Substitutions in an antibody Fv modelled against FlgN

A threonine on a helix of the target sits where the two chains of the starting antibody meet, with loops from both VH and VL reaching toward it. The target is the flagellar protein FlgN from Methylobacteriaceae, and the binder is an antibody Fv. All structures here, and all judgments of whether a change strengthens, weakens or preserves binding, are computed rather than measured.

Target sequence: MLLACIKRLEAVVEEETEALEARRAVDLDGLNRRKSQGLLELTRLTRGLDVAALDTTVAIHLARLRDKLARNQQVVALHLRALEEIDDTLAQVALAAESDGTYSARANLRS

Starting design: VH: QITLKESGPTLVKPTQTLTLTCTFSGFSPQFTSYIDSWIRQPPGKALEWLALILGTDLKRNNPSLKSRLTVTKDTSKNQVVLTMTNMDPVDTATYYCAREVVVTGDVYWGQGTLVTVSS VL: DIQMTQSPSSLSTSVGDRVTITCRASQGIDSLPAWYQQKPGKAPKLLIYETSNLASGVASRFSGSGSGTDFTFTISSLQPEDVATYFCQQLKDNRFTFGQGTKLEIK

Backbone model:
Amino acid sequence: MLLACIKRLEAVVEEETEALEARRAVDLDGLNRRKSQGLLELTRLTRGLDVAALDTTVAIHLARLRDKLARNQQVVALHLRALEEIDDTLAQVALAAESDGTYSARANLRS
Amino acid sequence: QITLKESGPTLVKPTQTLTLTCTFSGFSPQFTSYIDSWIRQPPGKALEWLALILGTDLKRNNPSLKSRLTVTKDTSKNQVVLTMTNMDPVDTATYYCAREVVVTGDVYWGQGTLVTVSS
Amino acid sequence: DIQMTQSPSSLSTSVGDRVTITCRASQGIDSLPAWYQQKPGKAPKLLIYETSNLASGVASRFSGSGSGTDFTFTISSLQPEDVATYFCQQLKDNRFTFGQGTKLEIK
């Protein structure tokens, strides 16, 4: 039960990481729901668990999951930063177009 | 380049304690979890696993060697140390260290060091 | 106690032939064995991990399969550089265990 939960989480996390690295279209909301459900189940199954007494296979898979989650967080953060940079570029193009014949509406919206 | 290097004595007398050090180099700083193992191979015989350490704190020893084995890890020196007490001529073997990168599953081995136990 | 039994213990065959080595665990559930190659005087080299996954930089002629207690390692077309001893390896019940090895030679 615990090992199966960990393996399912590894698969979901790896699916999202690979899709984002490959820039494939993927159902991110569905993946996030599956990650959240798996993390909640994992938390329940590991409450009060003695890590030093774990079966070695379970301990290895937990370490693998932790490392895959850390990689996943990096890839998600890079993806979000790329979206922010594109939004900033589009805003600067819109501002330049407005400056050619209009005032800057974006500057007026701040505050 | 990734390397593992076993170092320590090549000749040990019976009853003495063997201390071997494995020094790791070339591993990416991105990797955060390793399985570090000691394995031996008596001349002409199969590999025998001795001990492992996962990360810094989770340790497992081969139960057939009981409390003869201690494994410690110093991440600041990139080293794992095996201590094996009460050496006997039957412990003569090539001793290897190995490292698995947990996230990728890649396994790297040292070249091995032959340890001879004799009077 | 978990033990790995390999067969055959030795094999002599020709370049280009298909080679099959089997490994059987004495106890069975999800076992995800690895396969190693060891040439004389050298450290083992990982070829296959978790039953069927090819390790980085390993030629595609190597493959693995199996489930439960029975696992198979295959070389699709034997090359001269494949002369070595091959080991299966498993981690279960807090123990690494190695098979006794299969010595592969070319006629």

Numbering is sequential along each chain and follows no antibody scheme. The threonine is target Thr56, and from it the mostly helical site runs through nonpolar Ala59, Ile60 and Ala63 to charged Arg64, Asp67, Lys68 and Arg71. Each variant is made from, and compared with, the best design so far, called the parent sequence.

The binder is altered by VH V102L and VL E50D. VH Val102, in CDR-H3, rests against target Ala63 and Arg64 and makes a backbone hydrogen bond to Arg64, while VL Glu50, in CDR-L2, forms a salt bridge with the same arginine. The predicted grip on the target is loosened, and the parent sequence stays. The variant has no reliable pose from which to read contacts. Leucine may crowd the helix, or the shorter aspartate may fall short of the arginine.

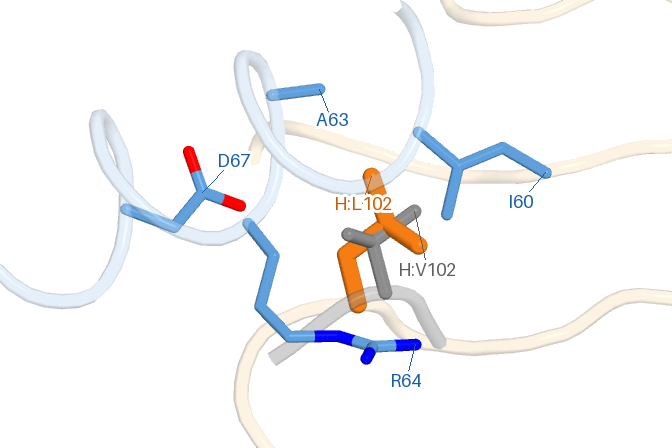
VH V102L beside target Ile60, Ala63, Arg64 and Asp67, with the old side chain gray, the new one orange and target residues blue. Each close-up shows one of several predicted models, with close polar atoms joined by dashes; only those that persist from model to model count as bonds in the text.

Entry for the VH L52R and VH L58I variant, with both substitutions in CDR-H2. VH Leu52 only grazes target Thr56, and VH Leu58 lightly brushes target Val51 and Ala59. Predicted verdict: a severely impaired binder, which is set aside. Its placement on the target is uncertain. A long, charged arginine in the close quarters around target Thr56 seems the likelier cause, though the pair does not isolate it.

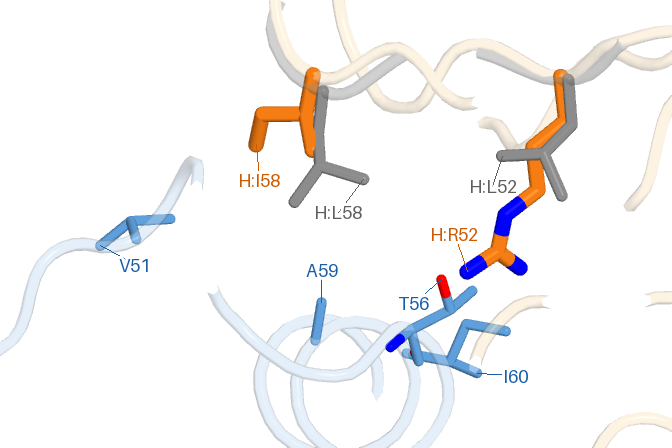
VH L52R and L58I, laid onto the parent's pose, with target Val51, Thr56, Ala59 and Ile60.

Under evaluation are VL L91I and VL N94D, in CDR-L3. Both original residues lie against target Thr56, and VL Asn94 hydrogen-bonds to its backbone and side chain. This binder is predicted to bind far more weakly than the parent sequence and is dropped. No dependable complex emerges. Aspartate lacks the amide that lets asparagine donate hydrogen bonds, and isoleucine branches closer to the backbone than leucine, so either could spoil the fit around the threonine.

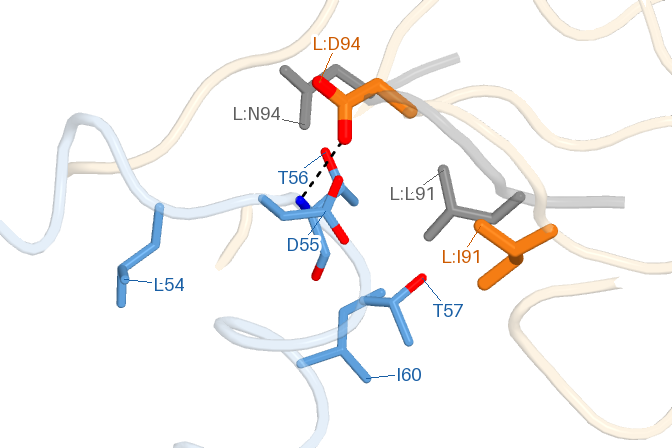
VL L91I and N94D with target Leu54, Asp55, Thr56, Thr57 and Ile60.

The next variant carries VH R60H and VL D30Y. VH Arg60, in CDR-H2, hydrogen-bonds to target Thr56 and to the backbone of target Ala52 and Leu54, while VL Asp30, in CDR-L1, has no lasting contact. It would seem that the pair leaves predicted affinity much lower, so neither is kept. The model cannot place this variant with confidence. Histidine probably lacks the reach and the multiple hydrogen-bond donors of arginine, although the tyrosine may also contribute.

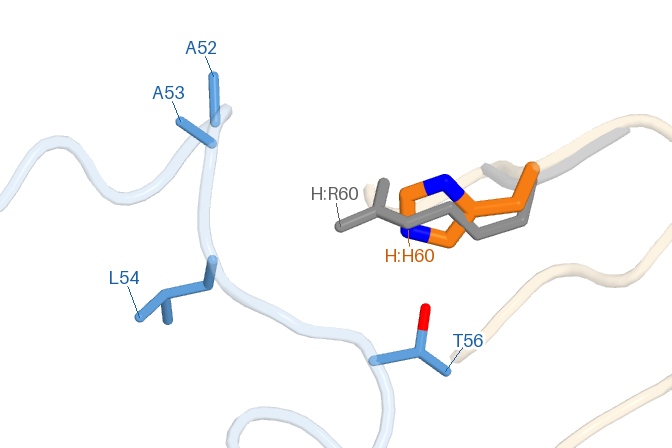
VH R60H with target Ala52, Ala53, Leu54 and Thr56.

VH V102Y is tried alone, replacing the valine that sits against target Ala63 and Arg64. By the prediction, this variant should bind far less tightly than the parent sequence, and valine stays. No trustworthy pose is found, but here the loss belongs to a single substitution. The likely reading is that the space against the helix is too shallow for an aromatic ring, which also fits the earlier variant containing leucine.

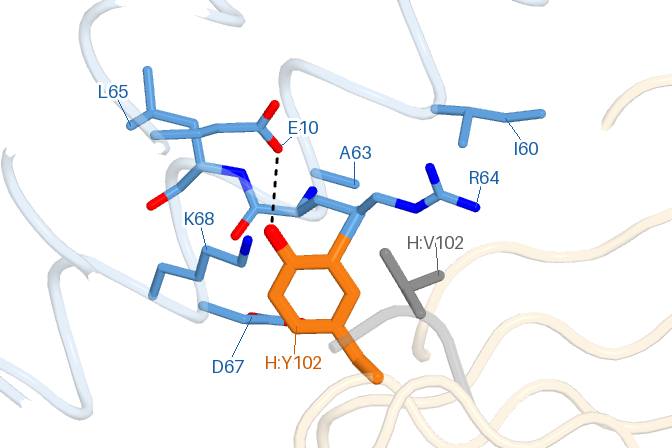
VH V102Y with target residues including Ile60, Ala63, Arg64, Asp67 and Lys68.

VL E50D is now paired with VL L91Q. The glutamate forms the salt bridge with target Arg64, and the leucine leans on target Thr56. In this model, the pair appears to leave the binder much worse at binding the target, and it is discarded. The binding geometry is unresolved. Polar glutamine may be a poor stand-in for leucine's nonpolar surface, but VL E50D appears in both this and an earlier weakened variant and may share the blame.

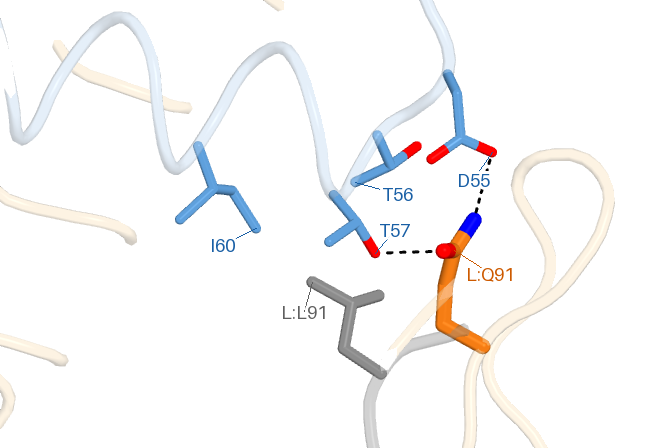
VL L91Q with target Asp55, Thr56, Thr57 and Ile60.

The binder is altered by VH Q30E and VL D30L, in CDR-H1 and CDR-L1. Neither original residue holds a steady contact with the target. The computed grip is tightened, and this variant becomes the parent sequence. The new residues make no steady contact either, so contacts do not explain the gain. Moving a negative charge from VL to VH might alter long-range electrostatics or loop shape, but neither substitution can be credited alone.

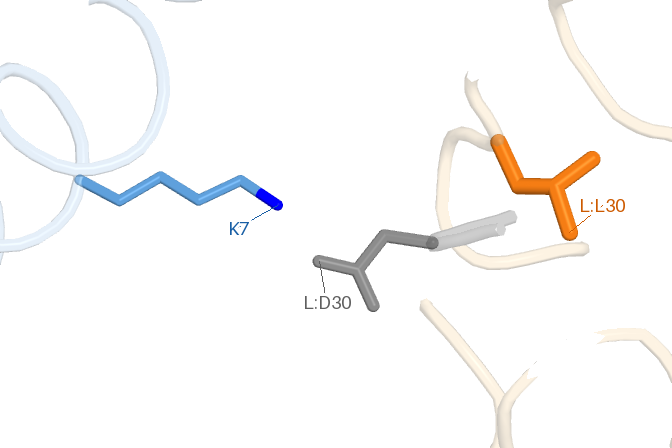
VL D30L with target Lys7.

Entry for the VH V103Y variant. In the parent sequence, this CDR-H3 valine lies against target Asp67. Predicted verdict: an improved binder, carried forward as the parent sequence. VH Tyr103 spreads across target Asp67, Lys68 and Arg71 and makes a backbone hydrogen bond to Lys68, while VH Thr32 loses its hydrogen bond to target Asp67. Lysine and arginine have long side chains that an aromatic ring can lie along, and the broader contact plausibly outweighs the lost bond.

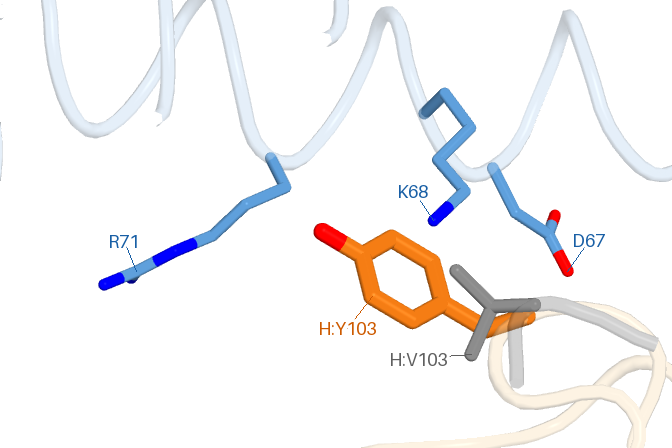
VH V103Y with target Asp67, Lys68 and Arg71.

Under evaluation is VH R60F, which replaces the arginine bonded to target Thr56 and to the backbone of target Ala52 and Leu54. This binder is expected to bind far more weakly than the parent sequence, so arginine is retained. The variant settles into no convincing pose. A phenylalanine side chain cannot donate these hydrogen bonds, and together with the histidine variant this suggests that the position needs both length and donor groups.

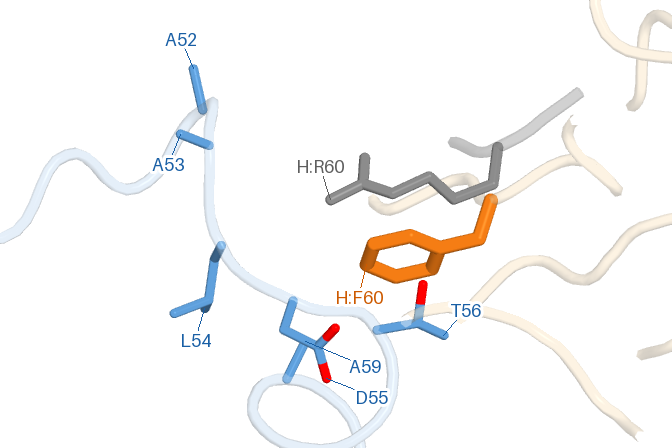
VH R60F with target residues including Ala52, Leu54, Asp55 and Thr56.

The next variant combines VH Y34H with VH Y103V. VH Tyr34, in CDR-H1, has no persistent target contact, while VH Tyr103 covers target Asp67, Lys68 and Arg71. It would seem that the pair leaves computed affinity lower, and the parent sequence stands. The valine still touches target Asp67 and Lys68 but loses Arg71 and the backbone bond to Lys68, while VH Ser33 gains a backbone hydrogen bond to target Asp67. Losing the ring at VH position 103 probably matters, and the histidine's share is unknown.

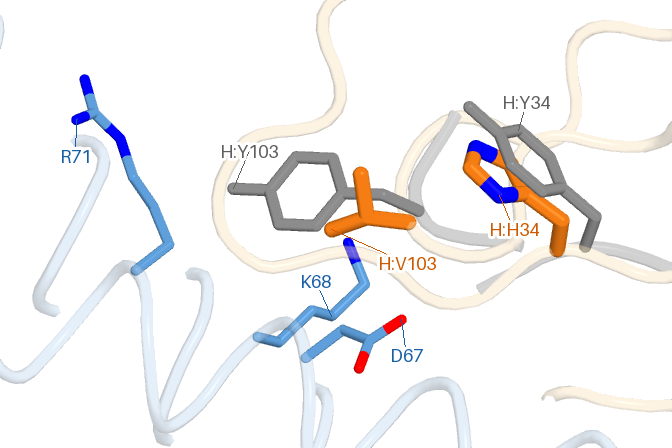
VH Y34H and Y103V with target Asp67, Lys68 and Arg71.

VH L58I is combined with VL E50Q. VH Leu58 skims target Val51 and Ala59, and in the current parent VL Glu50 has only glancing contact with target His61 and Arg64. As modelled, the variant should bind less tightly than the parent sequence, and it is not kept. The isoleucine settles against target Val51, and the glutamine keeps the same faint contacts. These contacts do not account for the loss, though removing a negative charge near target Arg64 might.

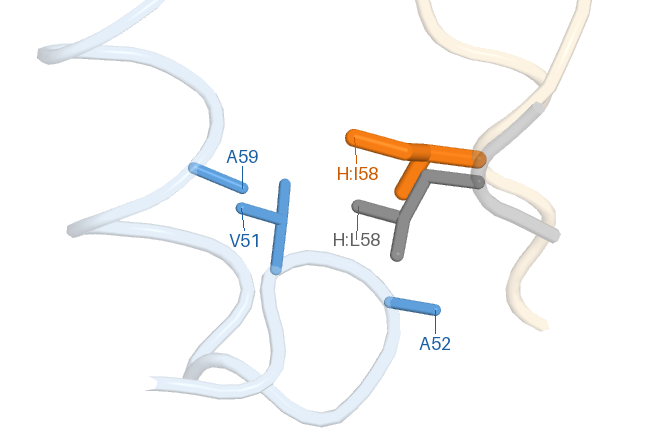
VH L58I with target Val51, Ala52 and Ala59.

VH G105S adds a small side chain at a CDR-H3 position with no stable target contact. In this model, it appears to leave the binder about as good at binding the target as before, and the parent sequence keeps its glycine. The serine does form a hydrogen bond to target Arg64. That bond may only repay the cost of displacing water or of restricting the loop.

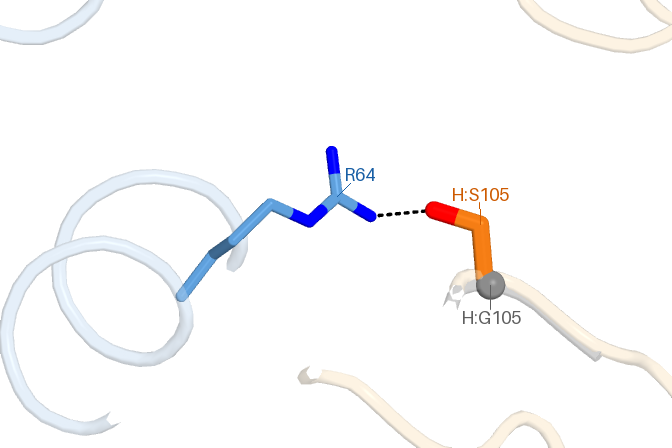
VH G105S with target Arg64.

The binder is altered by VH I35L and VH Y103V. VH Ile35, in CDR-H1, contacts target Ile60, and VH Tyr103 lies across target Asp67, Lys68 and Arg71. The modelled grip is loosened, and the parent sequence is unchanged. Leucine keeps the contact with target Ile60, VH Leu52 now meets target Thr56, and VH Thr32 regains its hydrogen bond to target Asp67. The valine again gives up target Arg71 and the backbone bond to Lys68, which is the more likely source of the loss.

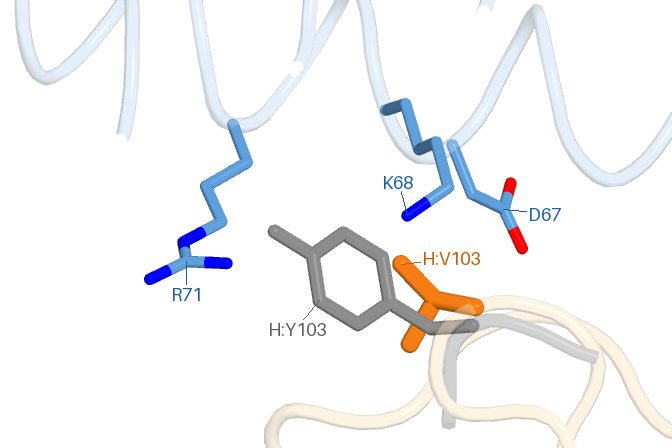
VH Y103V with target Asp67, Lys68 and Arg71.

Entry for the VH V102P and VL P33S variant. VH Val102 rests on target Ala63 and Arg64, and VL Pro33, in CDR-L1, has no consistent contact. Predicted verdict: a greatly impaired binder, not carried forward. The new proline touches the same two target residues, and the serine makes no steady contact. VH Phe31 gains contact with target Asp67 and VL Glu50 with target Arg64, but the hydrogen bond from VH Ser33 to target Asp67 is lost, as is the backbone bond between VH Tyr103 and target Lys68. Adding one proline and removing another could each reshape a loop enough to misalign these bonds.

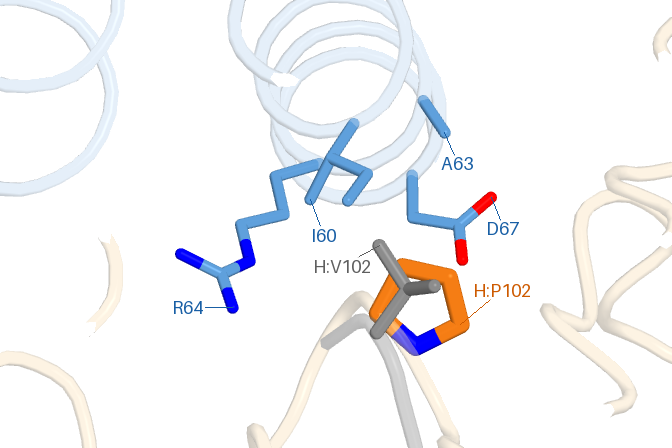
VH V102P with target Ile60, Ala63, Arg64 and Asp67.

Under evaluation are VH Y103V and VL K92Y. VH Tyr103 spans target Asp67, Lys68 and Arg71, while VL Lys92, in CDR-L3, has no regular partner on the target. This binder is computed to bind far more weakly than the parent sequence and is set aside. The valine loses target Arg71 but keeps Asp67 and Lys68, this time including the backbone bond, and VL Tyr92 finds no steady contact. So small a change in contacts does not explain so large a drop. The VL substitution may act indirectly, perhaps by disturbing the loop that holds target Thr56.

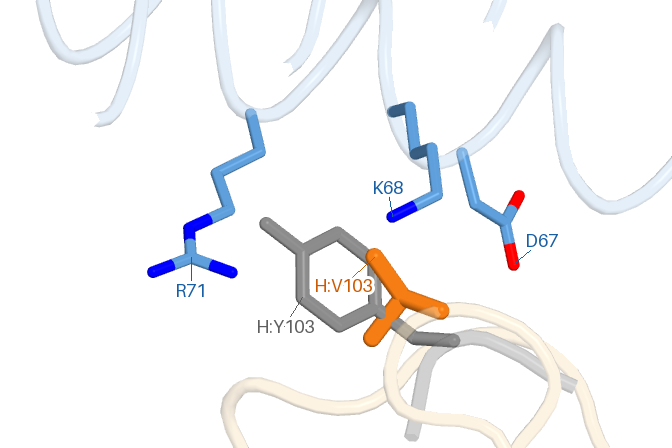
VH Y103V beside target Asp67, Lys68 and Arg71.

The next variant carries VH I35L and VL I29E. VH Ile35 sits against target Ile60, and VL Ile29, in CDR-L1, has no sustained target contact. It would seem that the pair leaves predicted affinity higher, and it becomes the parent sequence. Leucine maintains the contact with target Ile60, the glutamate makes no steady contact, and VH Leu52 closes onto target Thr56. That added contact appears in both variants containing VH I35L, hinting at a repacking whose benefit was earlier masked by the loss of VH Tyr103. Neither substitution is tested alone, so the gain belongs to the pair.

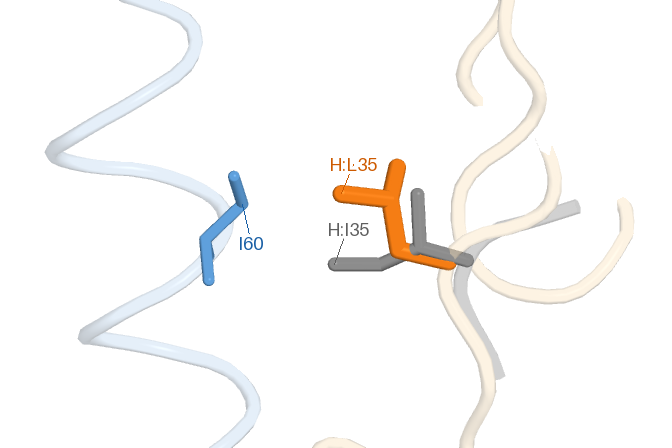
VH I35L with target Ile60.

This variant is the best overall, and it is predicted to bind far better than the starting design. It carries VH Q30E, I35L and V103Y together with VL I29E and D30L, and its interface is modelled with confidence.

Final design: VH: QITLKESGPTLVKPTQTLTLTCTFSGFSPEFTSYLDSWIRQPPGKALEWLALILGTDLKRNNPSLKSRLTVTKDTSKNQVVLTMTNMDPVDTATYYCAREVVYTGDVYWGQGTLVTVSS VL: DIQMTQSPSSLSTSVGDRVTITCRASQGELSLPAWYQQKPGKAPKLLIYETSNLASGVASRFSGSGSGTDFTFTISSLQPEDVATYFCQQLKDNRFTFGQGTKLEIK

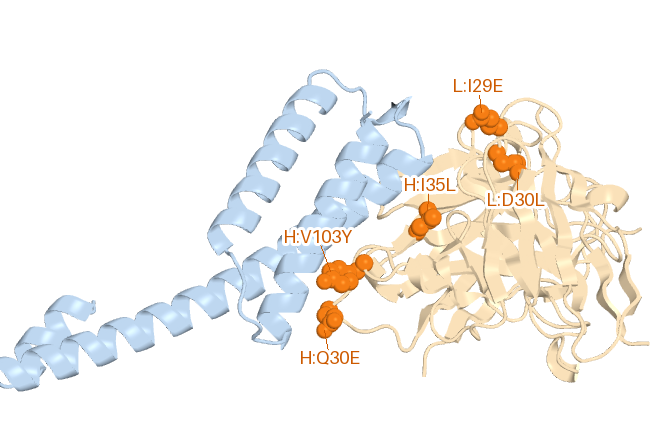
The whole final complex, with the target pale blue, the binder pale orange and the side chains that differ from the start as orange spheres.

The predictions favor a binder that surrounds target Thr56 with hydrogen bonds and nonpolar contacts. Arginine at VH 60 reaches both the threonine and the target backbone at Ala52 and Leu54, asparagine at VL 94 bonds to the threonine's backbone and side chain, and leucines at VL 91 and VH 52 flank it. Further along the helix, aliphatic side chains suit the nonpolar patch, with VH Leu35 on target Ile60 and VH Leu54 across target Ala59, Ile60 and Ala63.

At the charged end of the site, the predictions favor a compact valine at VH 102, against target Ala63 and Arg64, next to a broad tyrosine at VH 103 that extends to target Arg71. Polar partners complete the final model: VH Ser33 bonds to target Arg66 and Asp67, VH Glu100 pairs with target Arg64, and VL Glu50 engages target Lys7 and His61.

The clearest things to avoid are a large ring at VH 102, loss of the arginine at VH 60, and a return to valine at VH 103. Paired substitutions also caution, less directly, against leucine or proline at VH 102, arginine at VH 52, and replacing VL Glu50, Leu91 or Asn94. An added hydrogen bond does not by itself raise predicted affinity, while positions with no steady target contact can still shift it.